# Tuning a minibinder against a HicB-like antitoxin

A surface that mixes carboxylates, exposed backbone and nonpolar side chains poses a problem of balance: a binder must displace water from it without leaving polar groups unpaired. The target here, a HicB-like antitoxin domain-containing protein from Bacillaceae, presents such a surface to a helical minibinder of 75 residues.

Target sequence: MPMYKYYGVFSHDEGGVSVLFPDLKGCLTCGNDLKEAIEMSQDALGGYLLVSEKDNDDIPAPSSVKAIQVPEGASLIFVEVNTDNLRGAV

Starting binder: NKKKIKELLRSFSSDLKKSMKFMVQKLLKMNEKDLKEKIKQIEEKIKKAKSEEMKKELKEMLKVTELILKEKKSQ

Co-folded model of the target and the binder:
């Protein structure tokens, strides 16, 4: 069963937590706090990958932690999704 | 309820960013009170956002959330 794992860059500011996935252009989200941002990042990553699978788009390989530039004050968090579980979320 | 949810998701599917798929499903389950609060939260984040890319993403989230609220009010 396909498990996908990508690093998200989590940046804290006064408006909450912003998340981007360096390997997946356009895969962005945010939350009010870290817990919400993690939940939203799982949803964003899962939706991105599920649609990419359905459309037969190329899915970039995840970068290693050493290949990712992390801005000062940001956190790098490994986000995992299982596309079989996501089909039941509808 | 489920038929309406499927119809709304279908209307978004070809133009919606891949990353928004499950966020929309969660928004469709919210009541009017929670949707109004979500709209206020998104509006505040837009004001504070520093990145034009993040502002654009938040404005799209706002538009989708407002459409879902409008749909709930018409019932």
């Amino acid at each position: 069963m396909p498990m996908y794992k990508y690093y998200g860059v989590f940046s804290h500011d006064e408006g909450g937590v912003s998340v981007l996935f360096p390997d997946l252009k356009g895969c962005l989200t945010c939350g009010n706090d870290l817990k919400e941002a993690i939940e939203m990042s799982q949803d964003a990553l899962g939706g991105y990958l599920l649609v990419s699978e359905k459309d037969n788009d190329d899915i970039p390989a995840p970068s290693s932690v050493k290949a990712i530039q992390v801005p000062e004050g940001a956190s790098l968090i490994f986000v995992e999704v299982n596309t079989d579980n996501l089909r039941g979320a509808v | 309820n489920k038929k309406k949810i499927k119809e709304l998701l279908r209307s978004f599917s070809s133009d919606l960013k891949k990353s928004m798929k499950f966020m929309v499903q969660k928004l469709l389950k919210m009541n009017e009170k929670d949707l109004k609060e979500k709209i206020k939260q998104i509006e505040e984040k837009i004001k504070k956002a520093k990145s034009e890319e993040m502002k654009k993403e938040l404005k799209e989230m706002l538009k989708v959330t407002e459409l879902i609220l409008k749909e709930k009010k018409s019932q």

All structures and outcomes are computed estimates that await experimental confirmation. Each trial mutates the incumbent, the best binder so far, and is compared with it.

## Helix 3 and the surface around target Asn32

Trial 1 puts arginine in place of Lys45 and methionine in place of Glu57. In this variant, interaction with the target is predicted to be favoured. Arg45, on helix 3, keeps the hydrogen bond to target Asn32 and also rests against Cys30 and Gly31. On helix 4, where glutamate only grazes target Leu28, methionine lies along Leu28, Thr29 and Cys30, plausibly a better match for this partly nonpolar strand. Both mutations are kept.

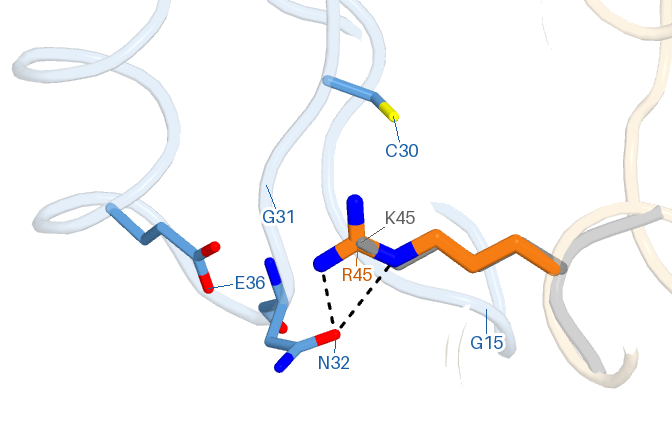
Arginine (orange) in place of Lys45 (gray), with target Cys30, Gly31 and Asn32 (blue). These views use one predicted model apiece and draw its polar contacts as dashes; the discussion ignores those that don't recur across predictions.

Trial 2 combines arginine in place of Lys18, glutamate in place of Gln41 and phenylalanine in place of Arg45. Per the model, the set probably lowers affinity greatly. No reliable structure emerges, so the cause is uncertain, although phenylalanine cannot reproduce arginine's side-chain hydrogen bonding near target Asn32. The incumbent stays.

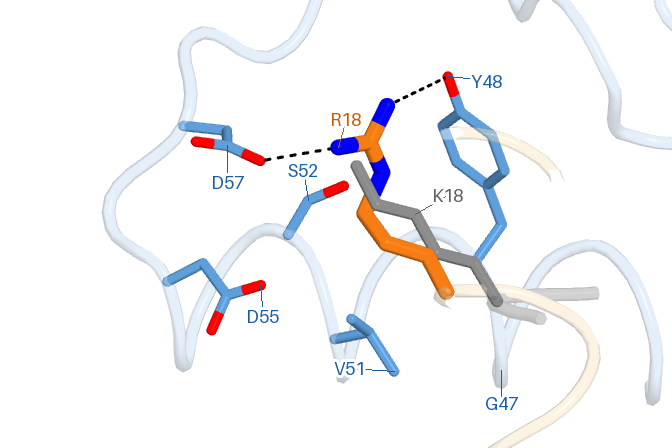
Arginine in place of Lys18, with target Tyr48, Ser52 and Asp57.

Trial 3 puts methionine in place of Gln25 and lysine in place of Arg45. Their predicted effect is to weaken binding, and neither is kept. The variant cannot be placed on the target with confidence. Reversing part of the first trial may be the cost, but the two mutations are not separated.

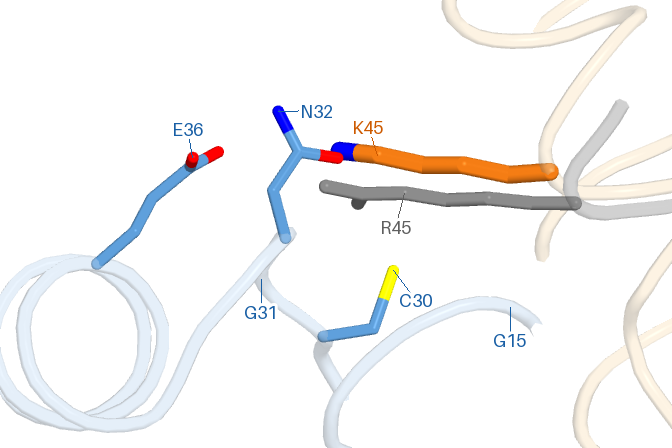
Lysine in place of Arg45, with target Cys30, Asn32 and Glu36.

## The target's helical face and adjoining strands

Trial 4 brings tyrosine in place of Phe22, phenylalanine in place of Ala49 and arginine in place of Lys73. When these enter the incumbent, modelled binding improves, and all three are retained. Tyr22, on helix 2, touches less of the target than phenylalanine but adds a hydrogen bond to its Asp43. In the binder's loop, where alanine has no lasting contact, Phe49 spreads over target Asp13, Gly15 through Ser18, and Cys30. Arg73 stays off the interface, so the aromatic residues are the likelier contributors.

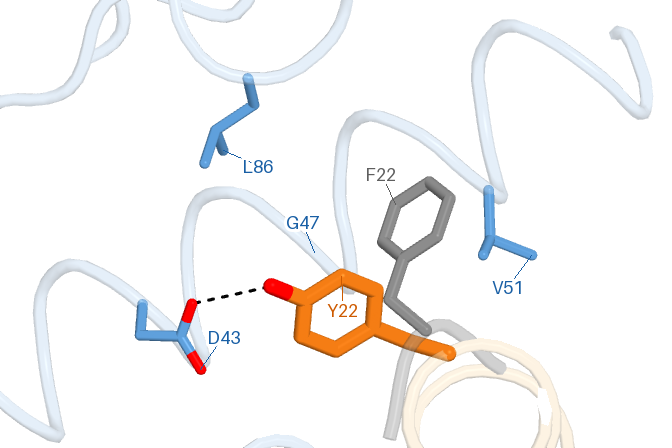
Tyrosine in place of Phe22 near target Asp43 and Gly47, with the old binder laid onto the new pose.

Trial 5 puts isoleucine in place of Met54 and arginine in place of Met57. Computed binding moves neither up nor down, and the incumbent stands. Ile54 keeps target Ser18 and Cys30 but gives up Leu28 and Thr29. Arg57 gains a hydrogen bond to the backbone of target Gly26, while binder Arg45 loses its bond to target Asn32, so gains and losses may cancel.

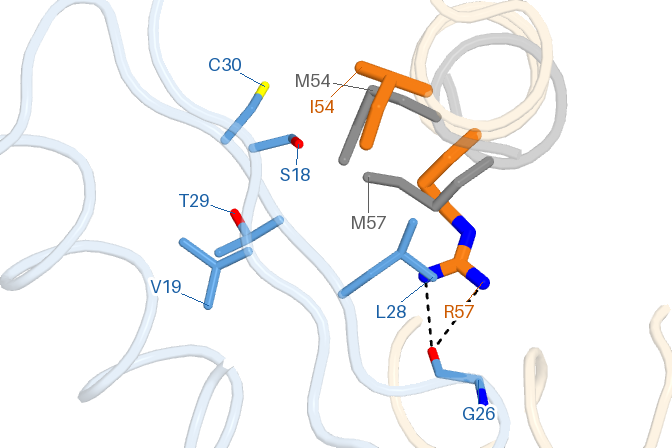
Isoleucine in place of Met54 and arginine in place of Met57, with target Ser18, Gly26 and Leu28.

Trial 6 tests lysine in place of Ser19 and arginine in place of Lys26: predicted binding deteriorates, and both are dropped. Arg26 preserves the salt bridge to target Asp43, while position 19 shifts its hydrogen bond from the backbone of target Gly26 to that of Leu28. A charge beside this leucine may be costly to strip of water.

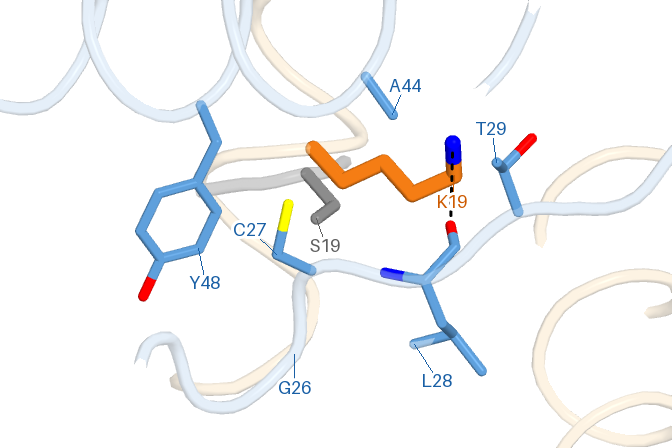
Lysine in place of Ser19, with target Gly26, Leu28 and Ala44.

Trial 7 puts arginine in place of Tyr22 and serine in place of Arg45. In this variant, interaction is expected to be disfavoured. Arg22 forms a salt bridge with target Asp43, but the short Ser45 forfeits the hydrogen bond to target Asn32, the salt bridge to Glu36 and the contact with Cys30. Those losses may outweigh the new ion pair. Neither mutation is kept.

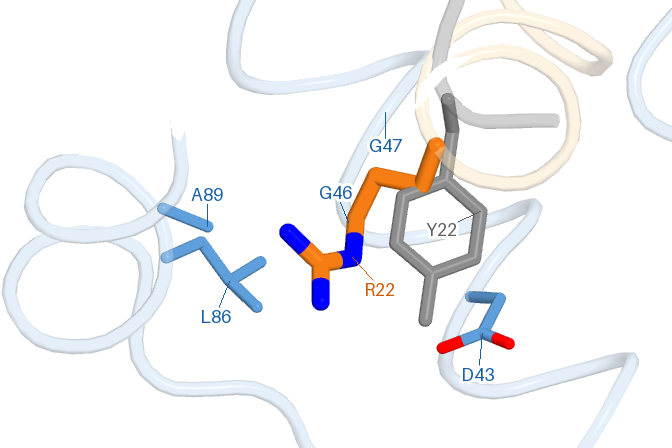
Arginine in place of Tyr22 near target Asp43 and Leu86, with the old binder laid onto the new pose.

Trial 8 pairs threonine in place of Ser19 with isoleucine in place of Lys26. Per the model, the pair probably leaves affinity unaltered, and it is not adopted. Threonine, also bearing a hydroxyl, keeps the bond to the backbone of target Gly26. Target Asp43 loses both its salt bridge to binder position 26 and its hydrogen bond to binder Tyr22, suggesting that neither is indispensable.

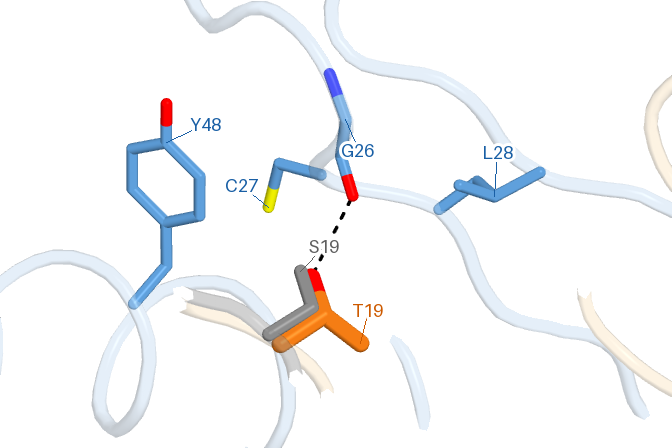
Threonine in place of Ser19, with target Gly26 and Leu28.

Trial 9 tests isoleucine in place of Met54 alone. Its predicted effect is to strengthen binding, and it is carried forward. Ile54 sits against target Ser18, Leu28 and Cys30, while binder Met57 takes over the contact with target Thr29. The stiffer, branched side chain may lose less freedom on binding. By comparison, Arg57 appears to cancel this benefit in trial 5.

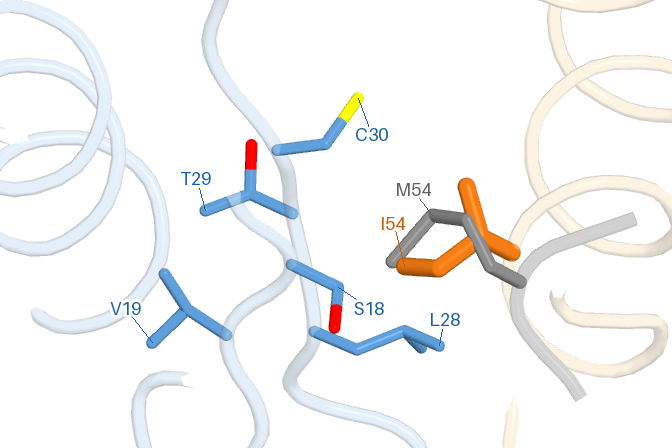
Isoleucine in place of Met54, with target Ser18, Leu28 and Cys30.

## Helix 2 and the loop after helix 3

Trial 10 brings arginine in place of Lys29. With this mutation, modelled binding is essentially unchanged, so lysine stays. Both long, basic side chains lean on target Val90 and hydrogen-bond to its backbone.

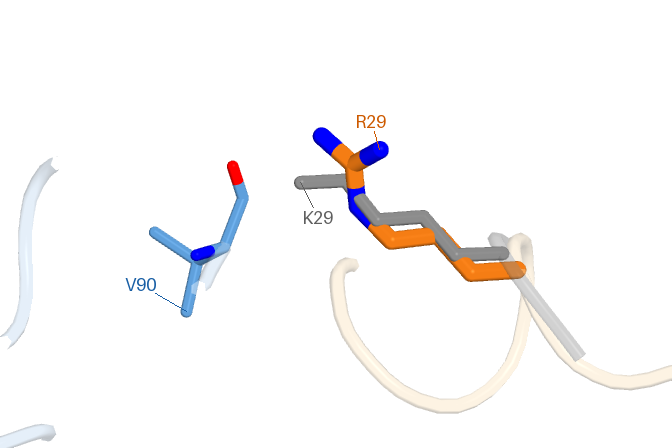
Arginine in place of Lys29, with target Val90.

Trial 11 puts phenylalanine in place of Tyr22 and leucine in place of Lys48. Computed binding moves downward, and both are discarded. Leu48 preserves the main-chain hydrogen bond with target Gly15, whereas Phe22 neither bonds to target Asp43 nor rests against it. Since trial 8 tolerates losing that bond, the hydroxyl's bond alone is an incomplete explanation.

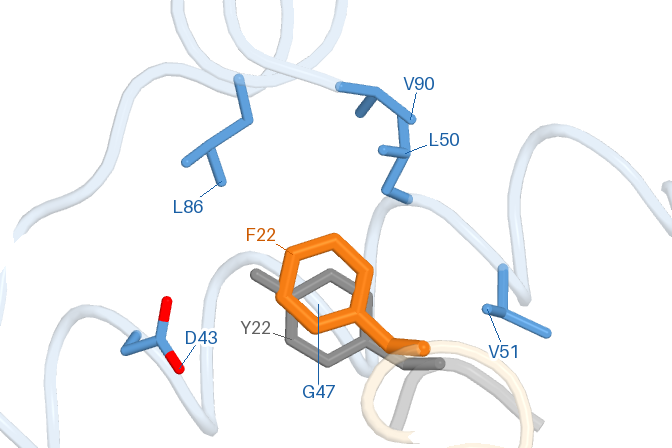
Phenylalanine in place of Tyr22, with target Asp43, Gly47 and Val90.

Trial 12 tests leucine in place of Ser19 and arginine in place of Lys50: predicted binding improves, and both join the incumbent. Leu19 trades the hydrogen bond to target Gly26 for nonpolar contact with Leu28 and Ala44. Arg50 repeats lysine's backbone hydrogen bond to target Asp13 and salt bridge to Glu14, making leucine burial the more plausible cause, though it is not isolated.

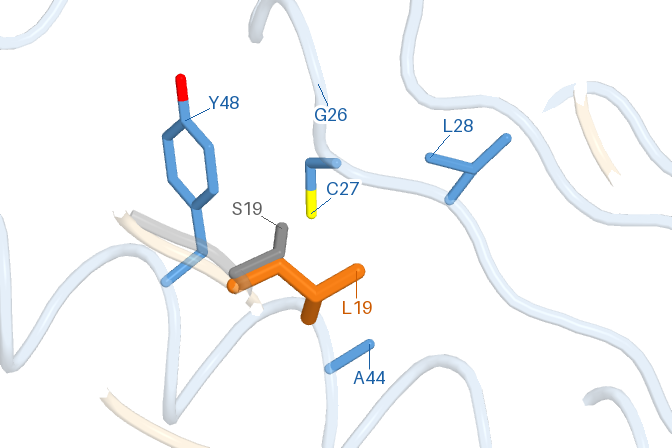
Leucine in place of Ser19, with target Gly26, Leu28 and Ala44.

Trial 13 puts arginine in place of Phe49 and tyrosine in place of Met57. In this variant, interaction is predicted to be disfavoured, and the incumbent remains. Arg49 pairs with target Asp13 and bonds to the Gly15 backbone but abandons Gly16 through Ser18, while Tyr57 loses target Thr29. The new polar links seem a poor substitute for broad packing.

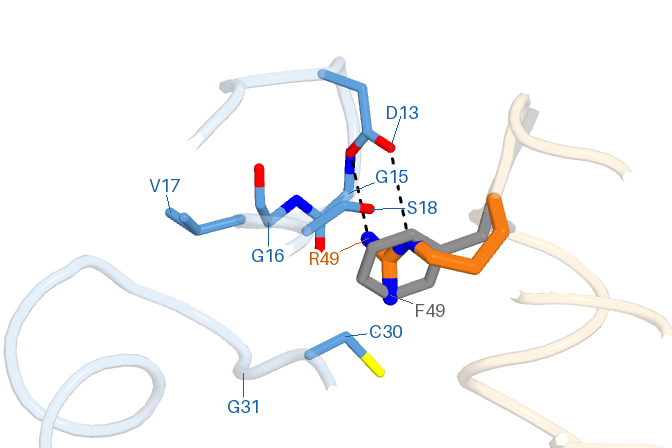
Arginine in place of Phe49, with target Asp13, Gly15 and Cys30.

## The edges of the interface

Trial 14 combines proline in place of Lys18, methionine in place of Gln25 and arginine in place of Lys29. Per the model, affinity probably does not change, and the set is not adopted. Met25 reaches target Val90, which Arg29 only brushes. Pro18 still touches target Tyr48 and Val51 but loses Ser52 and the Asp57 salt bridge; proline can also strain a helix.

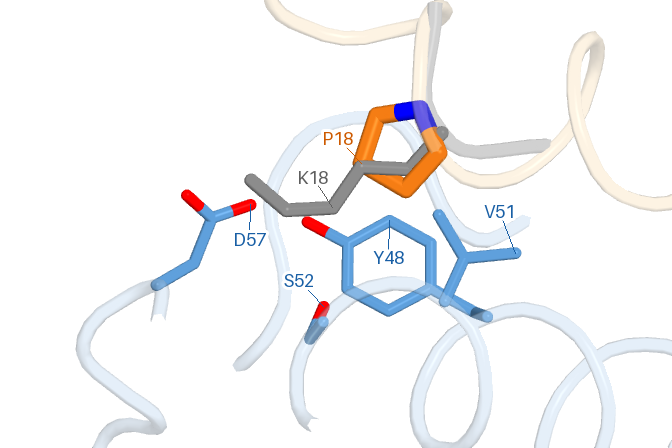
Proline in place of Lys18, with target Tyr48, Val51 and Asp57.

Trial 15 puts glutamate in place of Gln41 and glutamine in place of Lys63. Their expected effect is to leave binding as it is, and neither is kept. Gln41 hardly meets target Glu36, and glutamate sets a like charge near it, perhaps screened by water. Position 63 has no lasting target contact in either form.

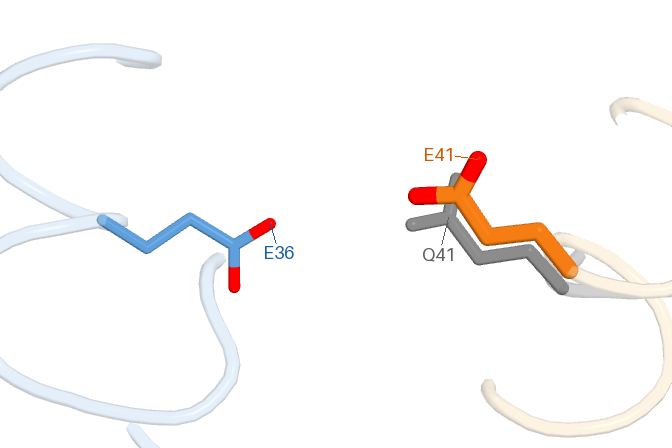
Glutamate in place of Gln41, with target Glu36.

Trial 16 brings alanine in place of Phe49 and lysine in place of Arg50. With these reversions, modelled binding weakens, so the incumbent stands. Alanine loses all the ring's contacts, Lys50 lacks the salt bridge to target Glu14, and the binder's backbone bonds to target Asp13 and Gly15 disappear. Since lysine makes that salt bridge when Phe49 is present, the ring probably helps seat the whole loop.

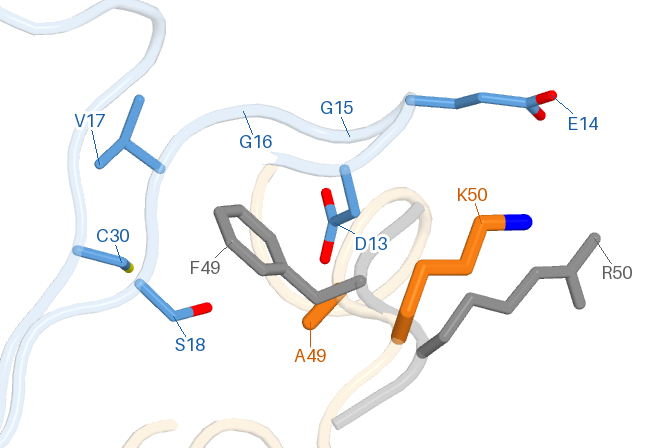
Alanine in place of Phe49 and lysine in place of Arg50, with target Asp13 through Ser18.

Trial 17 puts methionine in place of Gln25 and arginine in place of Lys29. Computed binding moves upward, and both are kept. Met25 exchanges a glancing contact with target Lys54 for packing against Val90. Arg29 bonds to the backbones of target Ala89 and Val90, where the incumbent's lysine makes no lasting contact. Arginine alone is neutral in trial 10, suggesting that methionine or the pairing matters, and Pro18 apparently masks the gain in trial 14.

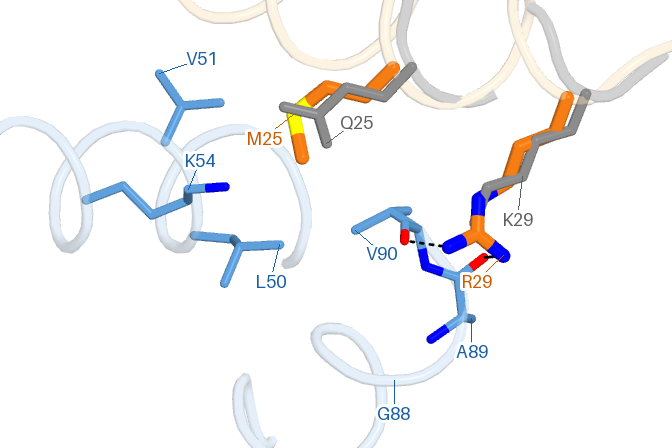
Methionine in place of Gln25 and arginine in place of Lys29, with target Lys54, Ala89 and Val90.

Trial 18 tests glutamine in place of Lys63 alone: predicted binding holds steady, and lysine stays. Neither residue engages the target from this helix 4 position.

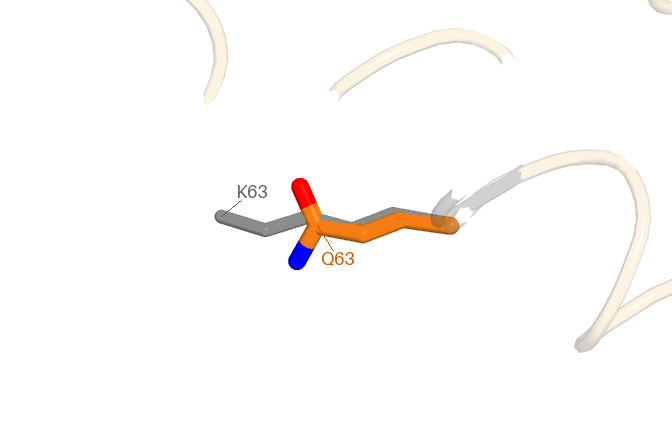
Glutamine in place of Lys63, with no target residue near enough to draw.

## The interface as a whole

The best design comes from trial 17. It is predicted to bind far better than the starting binder, with a confidently modelled interface.

Final binder: NKKKIKELLRSFSSDLKKLMKYMVMKLLRMNEKDLKEKIKQIEERIKKFRSEEIKKMLKEMLKVTELILKEKRSQ

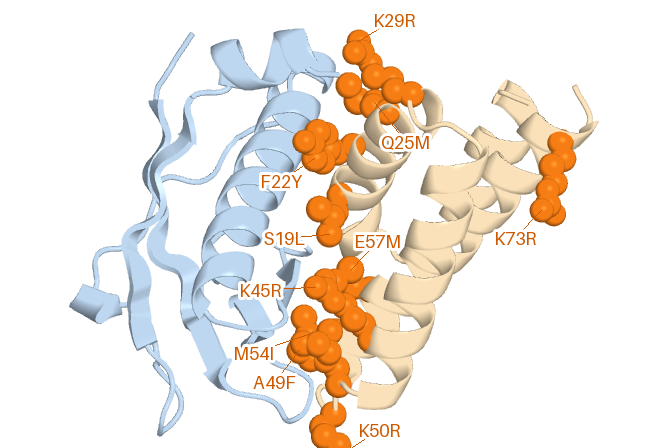
The final complex, with the target pale blue, the binder pale orange and side chains that differ from the start as orange spheres.

The predictions favour nonpolar cover for the target's strands: Leu19 against target Leu28 and Ala44, with Ile54 and Met57 around Ser18 and Leu28 through Cys30. They also favour an aromatic ring at binder position 49, over the target's glycine-rich turn.

Along helix 2, the preferred side chains are Tyr22 at target Asp43 and Gly47, and Met25 with Arg29 at target Val90. Basic residues meet the surrounding acids, with binder Lys18, Arg45 and Arg50 facing target Asp57, Glu36 and Glu14, respectively. Most of these preferences rest on combined mutations, so individual contributions remain inferences.

The predictions argue against positive charge at binder positions 19, 49 and 57, shrinking Phe49, replacing Tyr22 or Arg45, and proline at position 18. On this surface, a new salt bridge does not appear to repay the loss of established packing and hydrogen bonds.